Side-chain replacements in a minibinder against a RanBP2-type domain-containing protein

The target was a RanBP2-type domain-containing protein, possibly a single domain of it.

Target sequence: MKVFIGNSPTEAHIVQQQLKNEGILCEVRGEGVYTLRGEVPFDENTLPYVWLIDNKQHVKAKAIIAEWQEQLKADLEKRDWVCPRCNEVNEAQFGACWSCQALAPTEVSPT

Starting minibinder sequence: GHHHSDDEAAIRRLRIIRAAAALAEELKEVLGDEEKEEVDEVYEVFKRYFSGDGPRARDEVRKIFRKHPALAHYAMNQVRKALEAESQ

All structures and binding outcomes described here were predicted by computation, not measured.

The first variant put methionine in place of the binder's Phe50, in helix 2, and it outperformed the starting design in silico. Phenylalanine had rested against the target's Phe94, Ala96 and Trp98. Methionine kept Phe94 and reached Gln101 instead of the other two. A flexible hydrophobic chain may have fitted this surface more easily than a rigid ring. The replacement was carried forward.

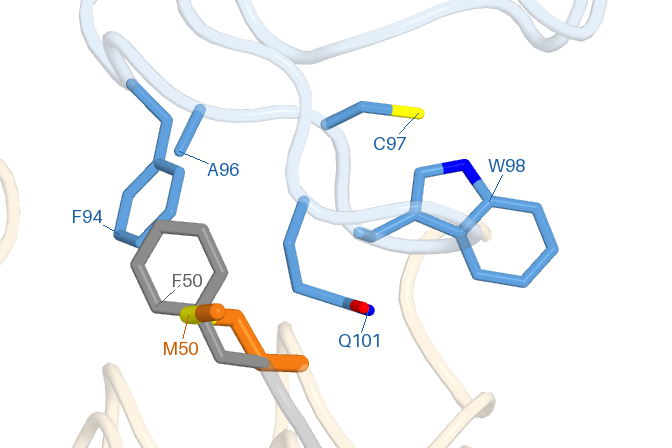
Methionine in place of the binder's Phe50 near the target's Phe94, Ala96, Trp98 and Gln101, with the old side chain gray, the new one orange and target residues blue. Throughout, dashed lines are the polar contacts of just the one model drawn; the description keeps to bonds found in a majority of the models.

Leucine in place of Phe65, in helix 3, together with aspartate in place of Arg80, in helix 4, was predicted to impair binding relative to the best design so far. Leucine kept the ring's contact with the target's Gln93. Arginine had lain against the target's Leu103, close to the like charge of Lys78, whereas the short aspartate only grazed Gly95. The blame could not be divided from this variant alone.

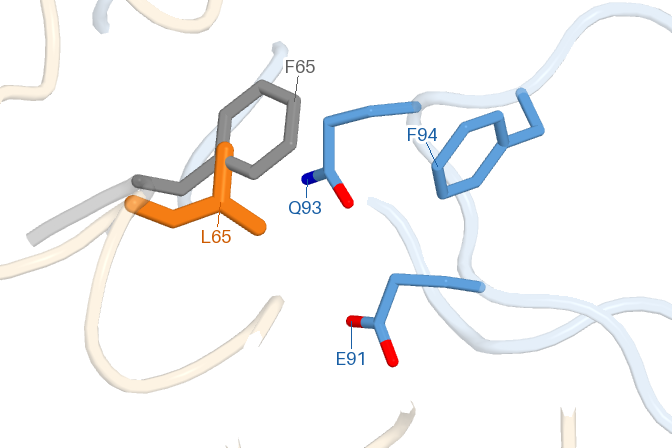
Leucine in place of the binder's Phe65, with the target's Glu91, Gln93 and Phe94.

A variant with lysine in place of Glu38, in helix 2, and phenylalanine in place of Tyr74, in helix 4, came out far behind in the prediction. Glutamate had formed a hydrogen bond with the target's Thr10, while lysine, which cannot accept one, found no lasting partner. Phenylalanine stayed against the target's Ile14, as tyrosine had. Either replacement could have been costly.

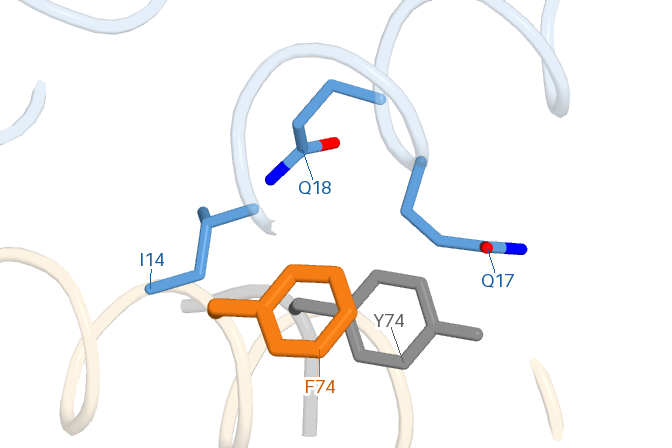
Phenylalanine in place of the binder's Tyr74, with the target's Ile14, Gln17 and Gln18.

With glutamine in place of Arg13, in helix 1, and again phenylalanine in place of Tyr74, the predicted effect was negative. Arginine had lain along the target's Gln101 and donated a hydrogen bond to the backbone of Ser99. The shorter glutamine lost that bond and hardly reached Gln101, and the binder's Ile16 and Met50 lost hold of Gln101 too. The ring at position 74 still met the target's Ile14.

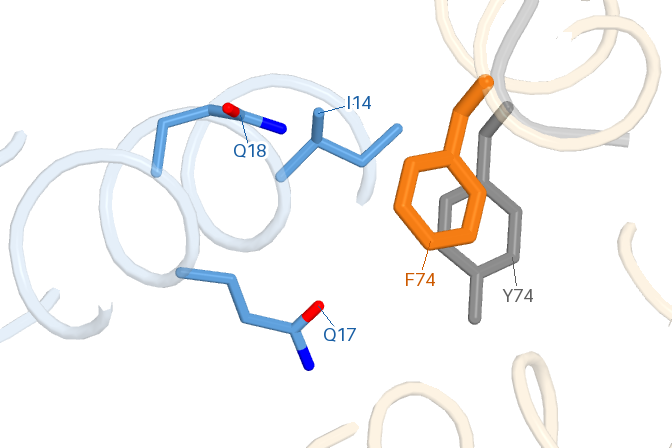
Phenylalanine in place of the binder's Tyr74, beside the target's Ile14, Gln17 and Gln18.

Leucine in place of Phe65, on its own, underperformed the best design so far by a wide margin in silico. Both side chains touched the target's Gln93, so the local contacts explained little. Farther off, the binder's Leu27 left the target's His13 and Ile14, and Met50 left Gln101. The larger ring may have helped set how the helices sat on the target.

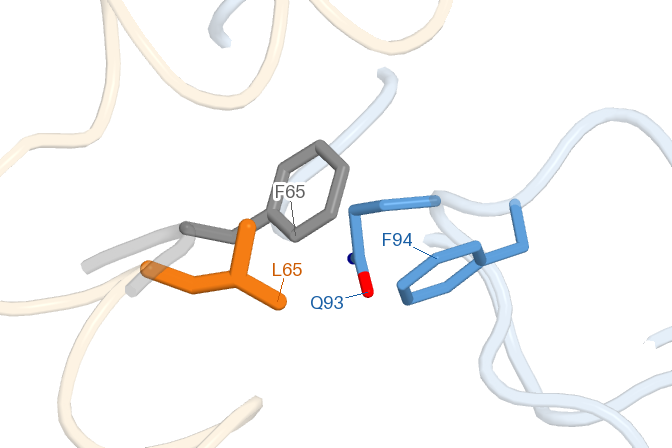
Leucine in place of the binder's Phe65, with the target's Gln93 and Phe94.

Two replacements in helix 3, valine in place of Pro55 and leucine in place of Arg62, were together expected to hurt. Valine kept proline's contact with the target's Trp98. Leucine touched the target's Glu91 and Phe94 but could not reproduce arginine's salt bridge to Glu91. Leaving that carboxylate beside a hydrophobic group was a plausible cost, although the two replacements were not separated.

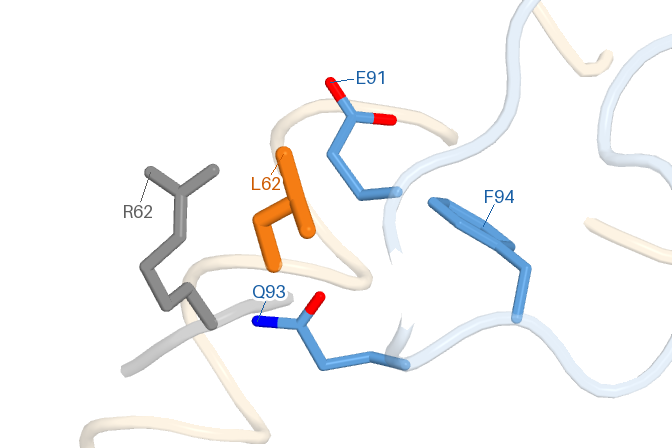
Leucine in place of the binder's Arg62, with the target's Glu91, Gln93 and Phe94.

Phenylalanine in place of Tyr74, now alone, was predicted to impair binding severely. The contact with the target's Ile14 survived, but elsewhere the binder's Tyr49 lost its hydrogen bond to the target's Asn90, and Arg58 lost a salt bridge to the target's Asp80. Since only a hydroxyl had been removed, that group appeared to matter, perhaps because it suited the target's nearby Gln17 and Gln18. The ring's own contacts did not establish this.

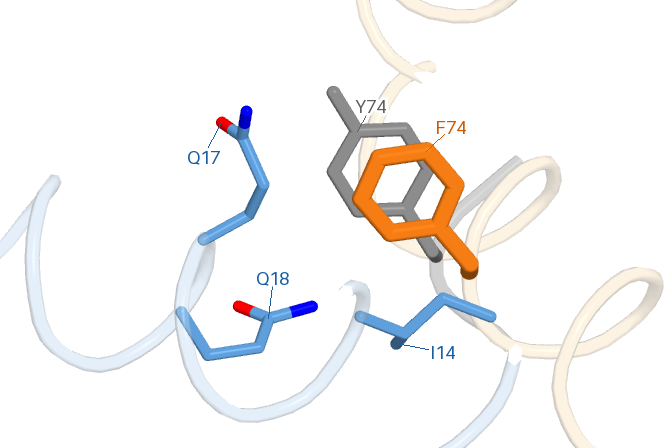
Phenylalanine in place of the binder's Tyr74, near the target's Ile14, Gln17 and Gln18.

The next variant had phenylalanine in place of Glu35, in helix 2, and leucine in place of Met76, in helix 4. It fell far behind in the prediction. The new ring extended glutamate's contact with the target's Pro9 to Thr10 and His13, while leucine touched the target's Gln93 and Phe94 rather than methionine's Phe94 and Gly95. The binder's Leu27 also came away from the target's His13 and Ile14, so the added contact at one position came with losses at another.

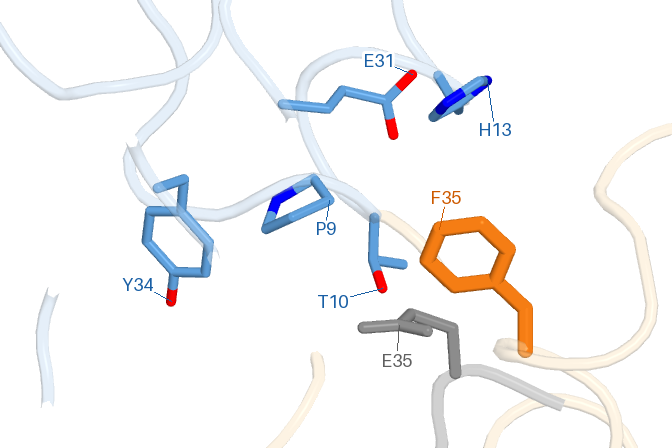
Phenylalanine in place of the binder's Glu35, with the target's Pro9, Thr10 and His13.

Serine in place of Tyr49 and leucine in place of Met50, neighbours in helix 2, underperformed in silico. Tyrosine had made hydrogen bonds to the target's Asn90 and the backbone of Glu91 while lying against Glu91, Phe94 and Trp98. Serine kept only Phe94, its hydroxyl presumably too close to the helix to reach the polar partners. Leucine also kept Phe94 but exchanged the target's Gln101 for Trp98.

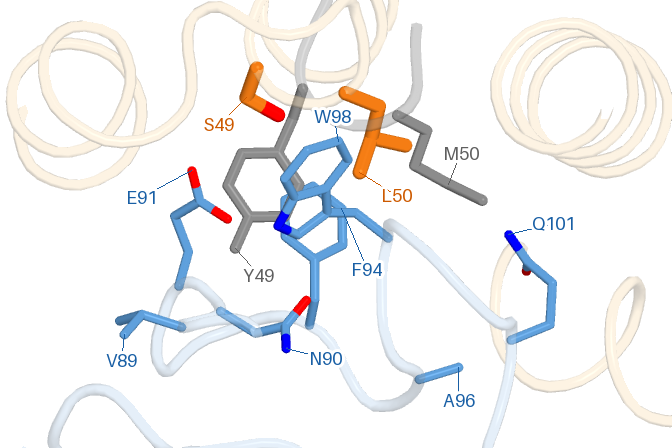
Serine in place of the binder's Tyr49 and leucine in place of Met50, with the target's Asn90, Glu91, Phe94, Trp98 and Gln101.

For phenylalanine in place of Tyr49, the predicted effect was strongly negative. The ring still met the target's Phe94 and Trp98, but the hydrogen bonds to Asn90 and the Glu91 backbone were gone, and the binder's Phe46 and Met50 slipped off Phe94. Taken with the serine variant, this suggested that the position needed a hydroxyl held out at the length of a ring.

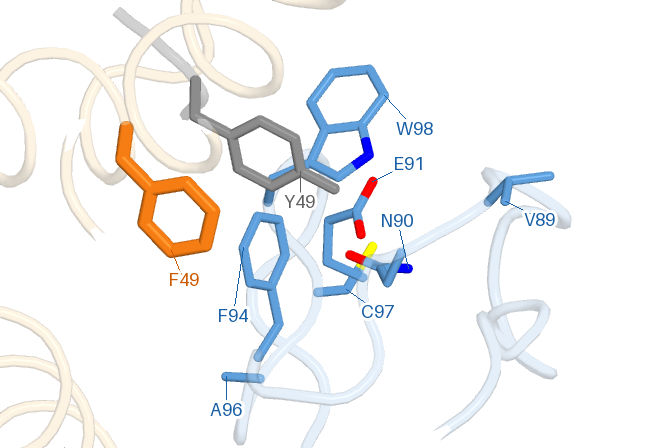
Phenylalanine in place of the binder's Tyr49, with the target's Asn90, Glu91, Phe94 and Trp98.

Alanine in place of Val61 with isoleucine in place of Arg62, both in helix 3, was expected to hurt considerably. The smaller alanine retained the target's Phe94 but no longer reached Glu91. Isoleucine touched both, yet gave up arginine's salt bridge to Glu91. Both hydrophobic substitutes at position 62 had thus lost the same charge pair, though each came with a second replacement.

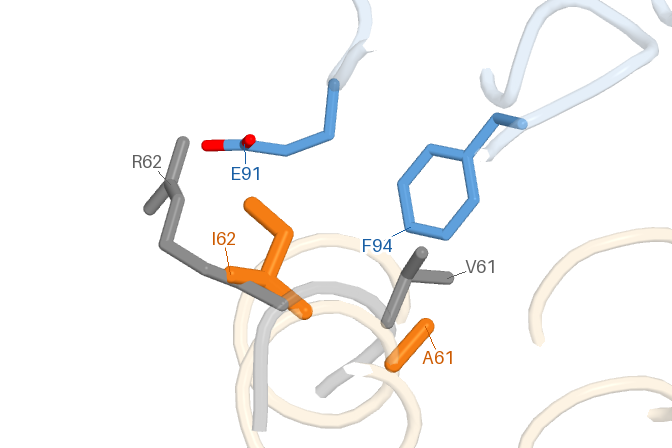
Alanine in place of the binder's Val61 and isoleucine in place of Arg62, with the target's Glu91 and Phe94 and the old binder laid onto the new pose.

Leucine in place of Ala9, in helix 1, with isoleucine in place of Leu83, in helix 4, was predicted to improve binding. Position 9 had no persistent target contact before or after, and isoleucine met the same target residues as leucine had, Gln101 and Leu103. Elsewhere, the binder's His73 gained a hydrogen bond to the target's Gln71, and Glu84 reached Leu103. A subtle adjustment of helix 4 was a possible reason, but neither replacement could be credited alone. Both joined Met50 in the best design so far.

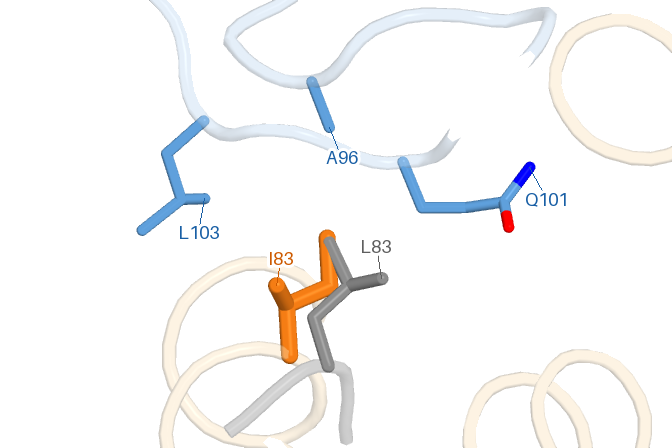
Isoleucine in place of the binder's Leu83, with the target's Ala96, Gln101 and Leu103.

Against this updated design, proline in place of His4, in the binder's N-terminal loop, came out far behind in the prediction. Histidine had made no regular contact with the target. Proline touched the target's Arg85, while the binder's Arg80 moved away from Lys78 and Leu103. Proline restricts the backbone and may have shifted the pose, but the contacts did not account for so large an effect.

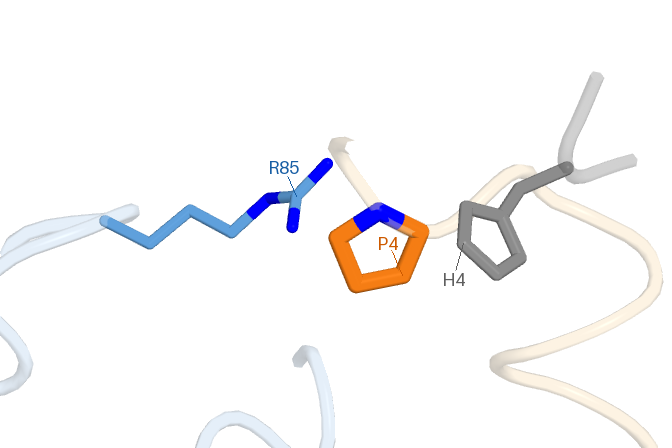
Proline in place of the binder's His4, with the target's Arg85 and the old binder laid onto the new pose.

Aspartate in place of Arg80, this time alone, greatly underperformed in silico. It removed the like-charge pairing with the target's Lys78 and made a hydrogen bond to the backbone of Gly95. However, contact with the target's Leu103 disappeared at this position and at the binder's Ile83 and Glu84. Arginine's long chain was apparently worth more than relief from the repulsion.

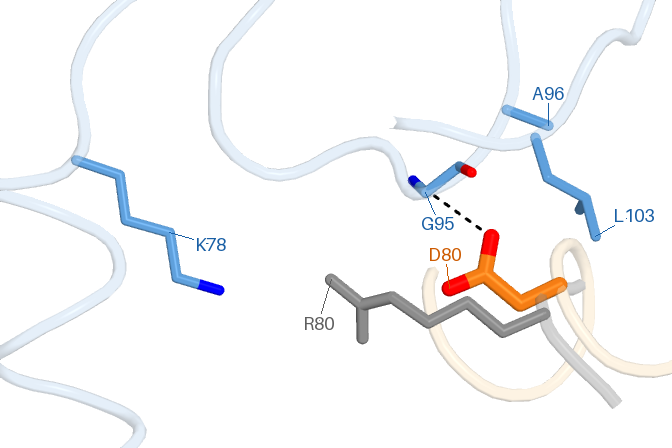
Aspartate in place of the binder's Arg80, with the target's Lys78, Gly95, Ala96 and Leu103.

Leucine in place of Phe65, repeated in the updated design, was again predicted to impair binding sharply. The contact with the target's Gln93 remained, but the binder's Met76 shifted from Phe94 and Gly95 to Gln93, and His73 lost its hydrogen bond to the target's Gln71. As before, the ring seemed to support contacts made by other residues.

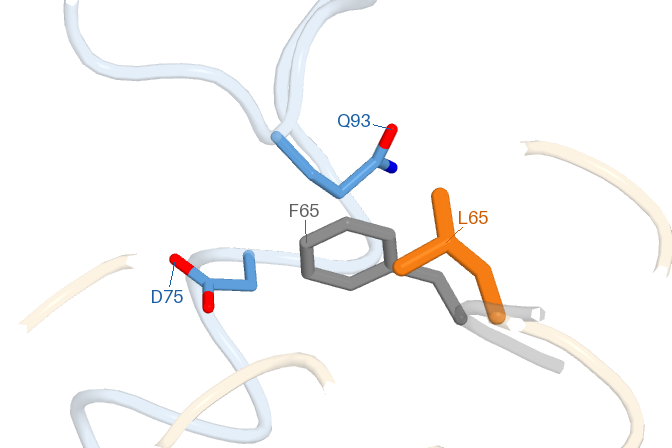
Leucine in place of the binder's Phe65, with the target's Asp75 and Gln93.

The predicted effect of valine in place of Ile16, in helix 1, and arginine in place of Glu34, in helix 2, was heavily negative. Isoleucine had rested on the target's Gln101, whereas the shorter valine only brushed Leu103. Glutamate had formed a salt bridge with the target's Arg37, and the arginine, now matching that residue in charge, found no stable partner. Either loss could have contributed.

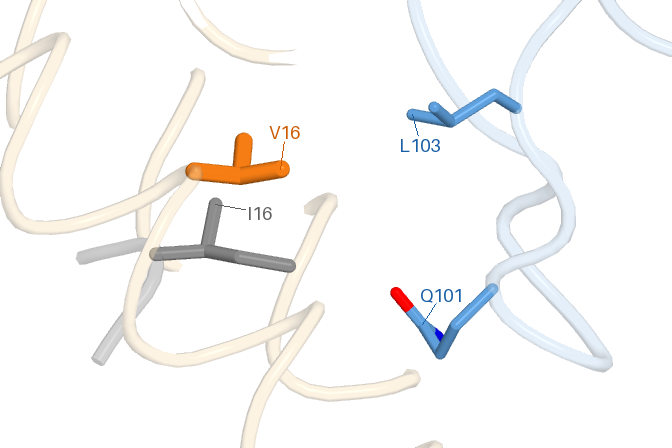
Valine in place of the binder's Ile16, with the target's Gln101 and Leu103.

Serine in place of Gly1, at the N-terminus, with tyrosine in place of Met50 was expected to hurt substantially. Neither residue at position 1 engaged the target consistently. Tyrosine gave up methionine's contacts with the target's Phe94 and Gln101 and touched only Ala96. This was consistent with a flexible chain suiting position 50 better than a ring, although the tyrosine was not tested alone.

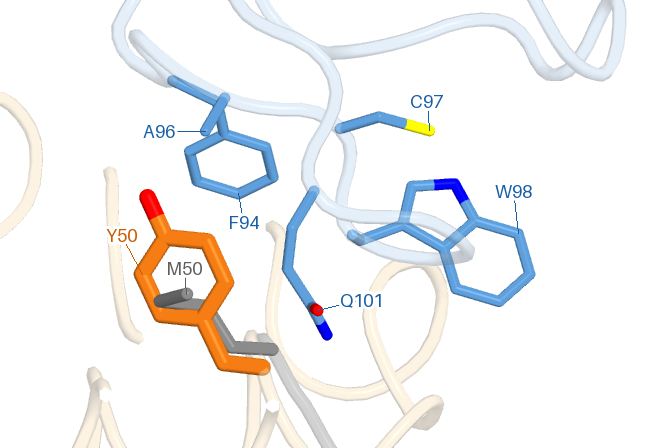
Tyrosine in place of the binder's Met50, with the target's Phe94, Ala96, Trp98 and Gln101.

Arginine in place of His73 and aspartate in place of Arg80, both in helix 4, came out behind in the prediction. Histidine had made hydrogen bonds to the target's Gln71 and Asp75 and lain against Gln71 and Leu72. Arginine lost the bond to Gln71 but formed a salt bridge with Asp75, touched Trp68 and bonded to the Gln93 backbone. Aspartate again traded the target's Leu103 for Gly95. The setback was smaller than with aspartate alone, so Arg73 may have partly compensated.

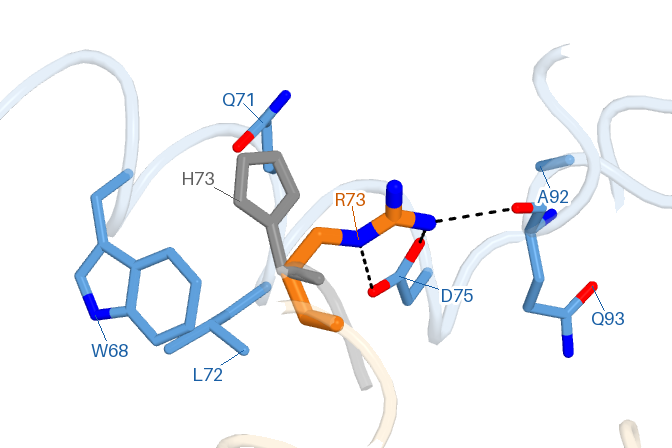
Arginine in place of the binder's His73, with the target's Trp68, Gln71, Leu72, Asp75 and Gln93.

A variant with serine in place of Gly1 and aspartate in place of Glu35 underperformed drastically in silico. Glutamate, in helix 2, had touched the target's Pro9, and aspartate offered the same charge on a shorter chain. The variant could not be placed reliably on the target, so no new contacts were available to explain the result.

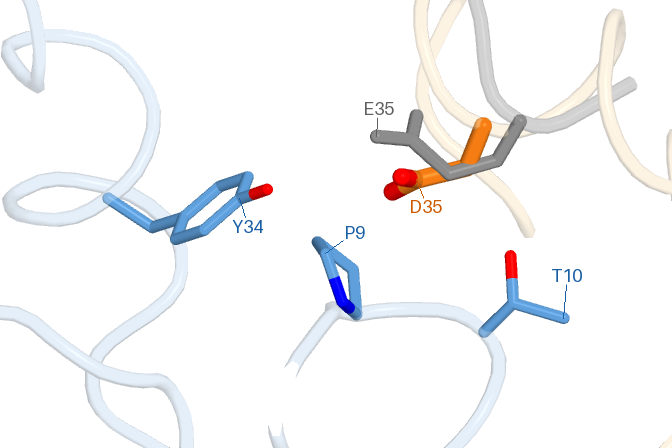
Aspartate in place of the binder's Glu35, with the target's Pro9, Thr10 and Tyr34 and the variant laid onto the earlier design's pose.

The best design overall carried leucine in place of Ala9, methionine in place of Phe50 and isoleucine in place of Leu83. It came out far ahead of the starting design in the prediction, and its interface was modelled with confidence.

Final minibinder sequence: GHHHSDDELAIRRLRIIRAAAALAEELKEVLGDEEKEEVDEVYEVFKRYMSGDGPRARDEVRKIFRKHPALAHYAMNQVRKAIEAESQ

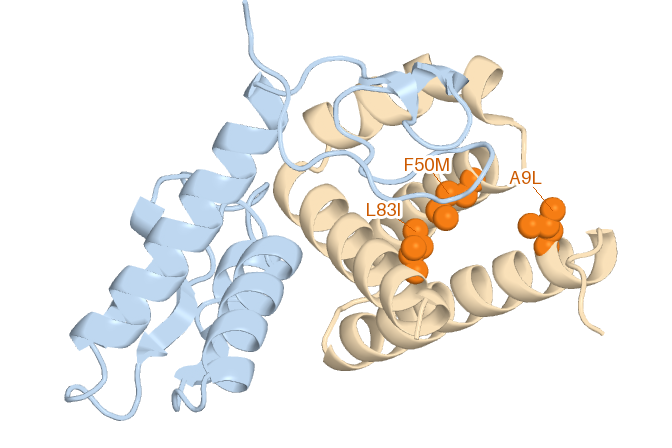
The whole final complex, with the target pale blue, the binder pale orange and the side chains that differ from the start shown as orange spheres.

The predictions favored a binder that covered two regions of the target. Around the target's Phe94, Trp98 and Gln101, they favored hydrophobic side chains with polar groups placed at the edge. The binder's Tyr49 needed both ring and hydroxyl, and position 50 did best with flexible methionine. Position 65, beside the target's Gln93, preferred phenylalanine to leucine, and the long Arg80 that reached the target's Leu103 was preferred to aspartate despite the nearby Lys78. Isoleucine at position 83, also against Leu103, was favored in combination with leucine at position 9.

On the target's helical surface, the binder's Leu27, Leu31 and Leu71 supplied hydrophobic contact across Thr10, His13 and Ile14. The predictions favored tyrosine at position 74, which in the final model lay against the target's Ile14 and made a hydrogen bond to Gln17. Paired replacements gave weaker support for keeping the binder's Glu34 opposite the target's Arg37, Glu38 by Thr10, Arg62 opposite Glu91, and Arg13 and Ile16 along Gln101. The changes to avoid, as far as the predictions went, were removing either of those two tyrosine hydroxyls, shrinking position 65 or 80, putting proline at position 4, and giving up a complementary charge pair.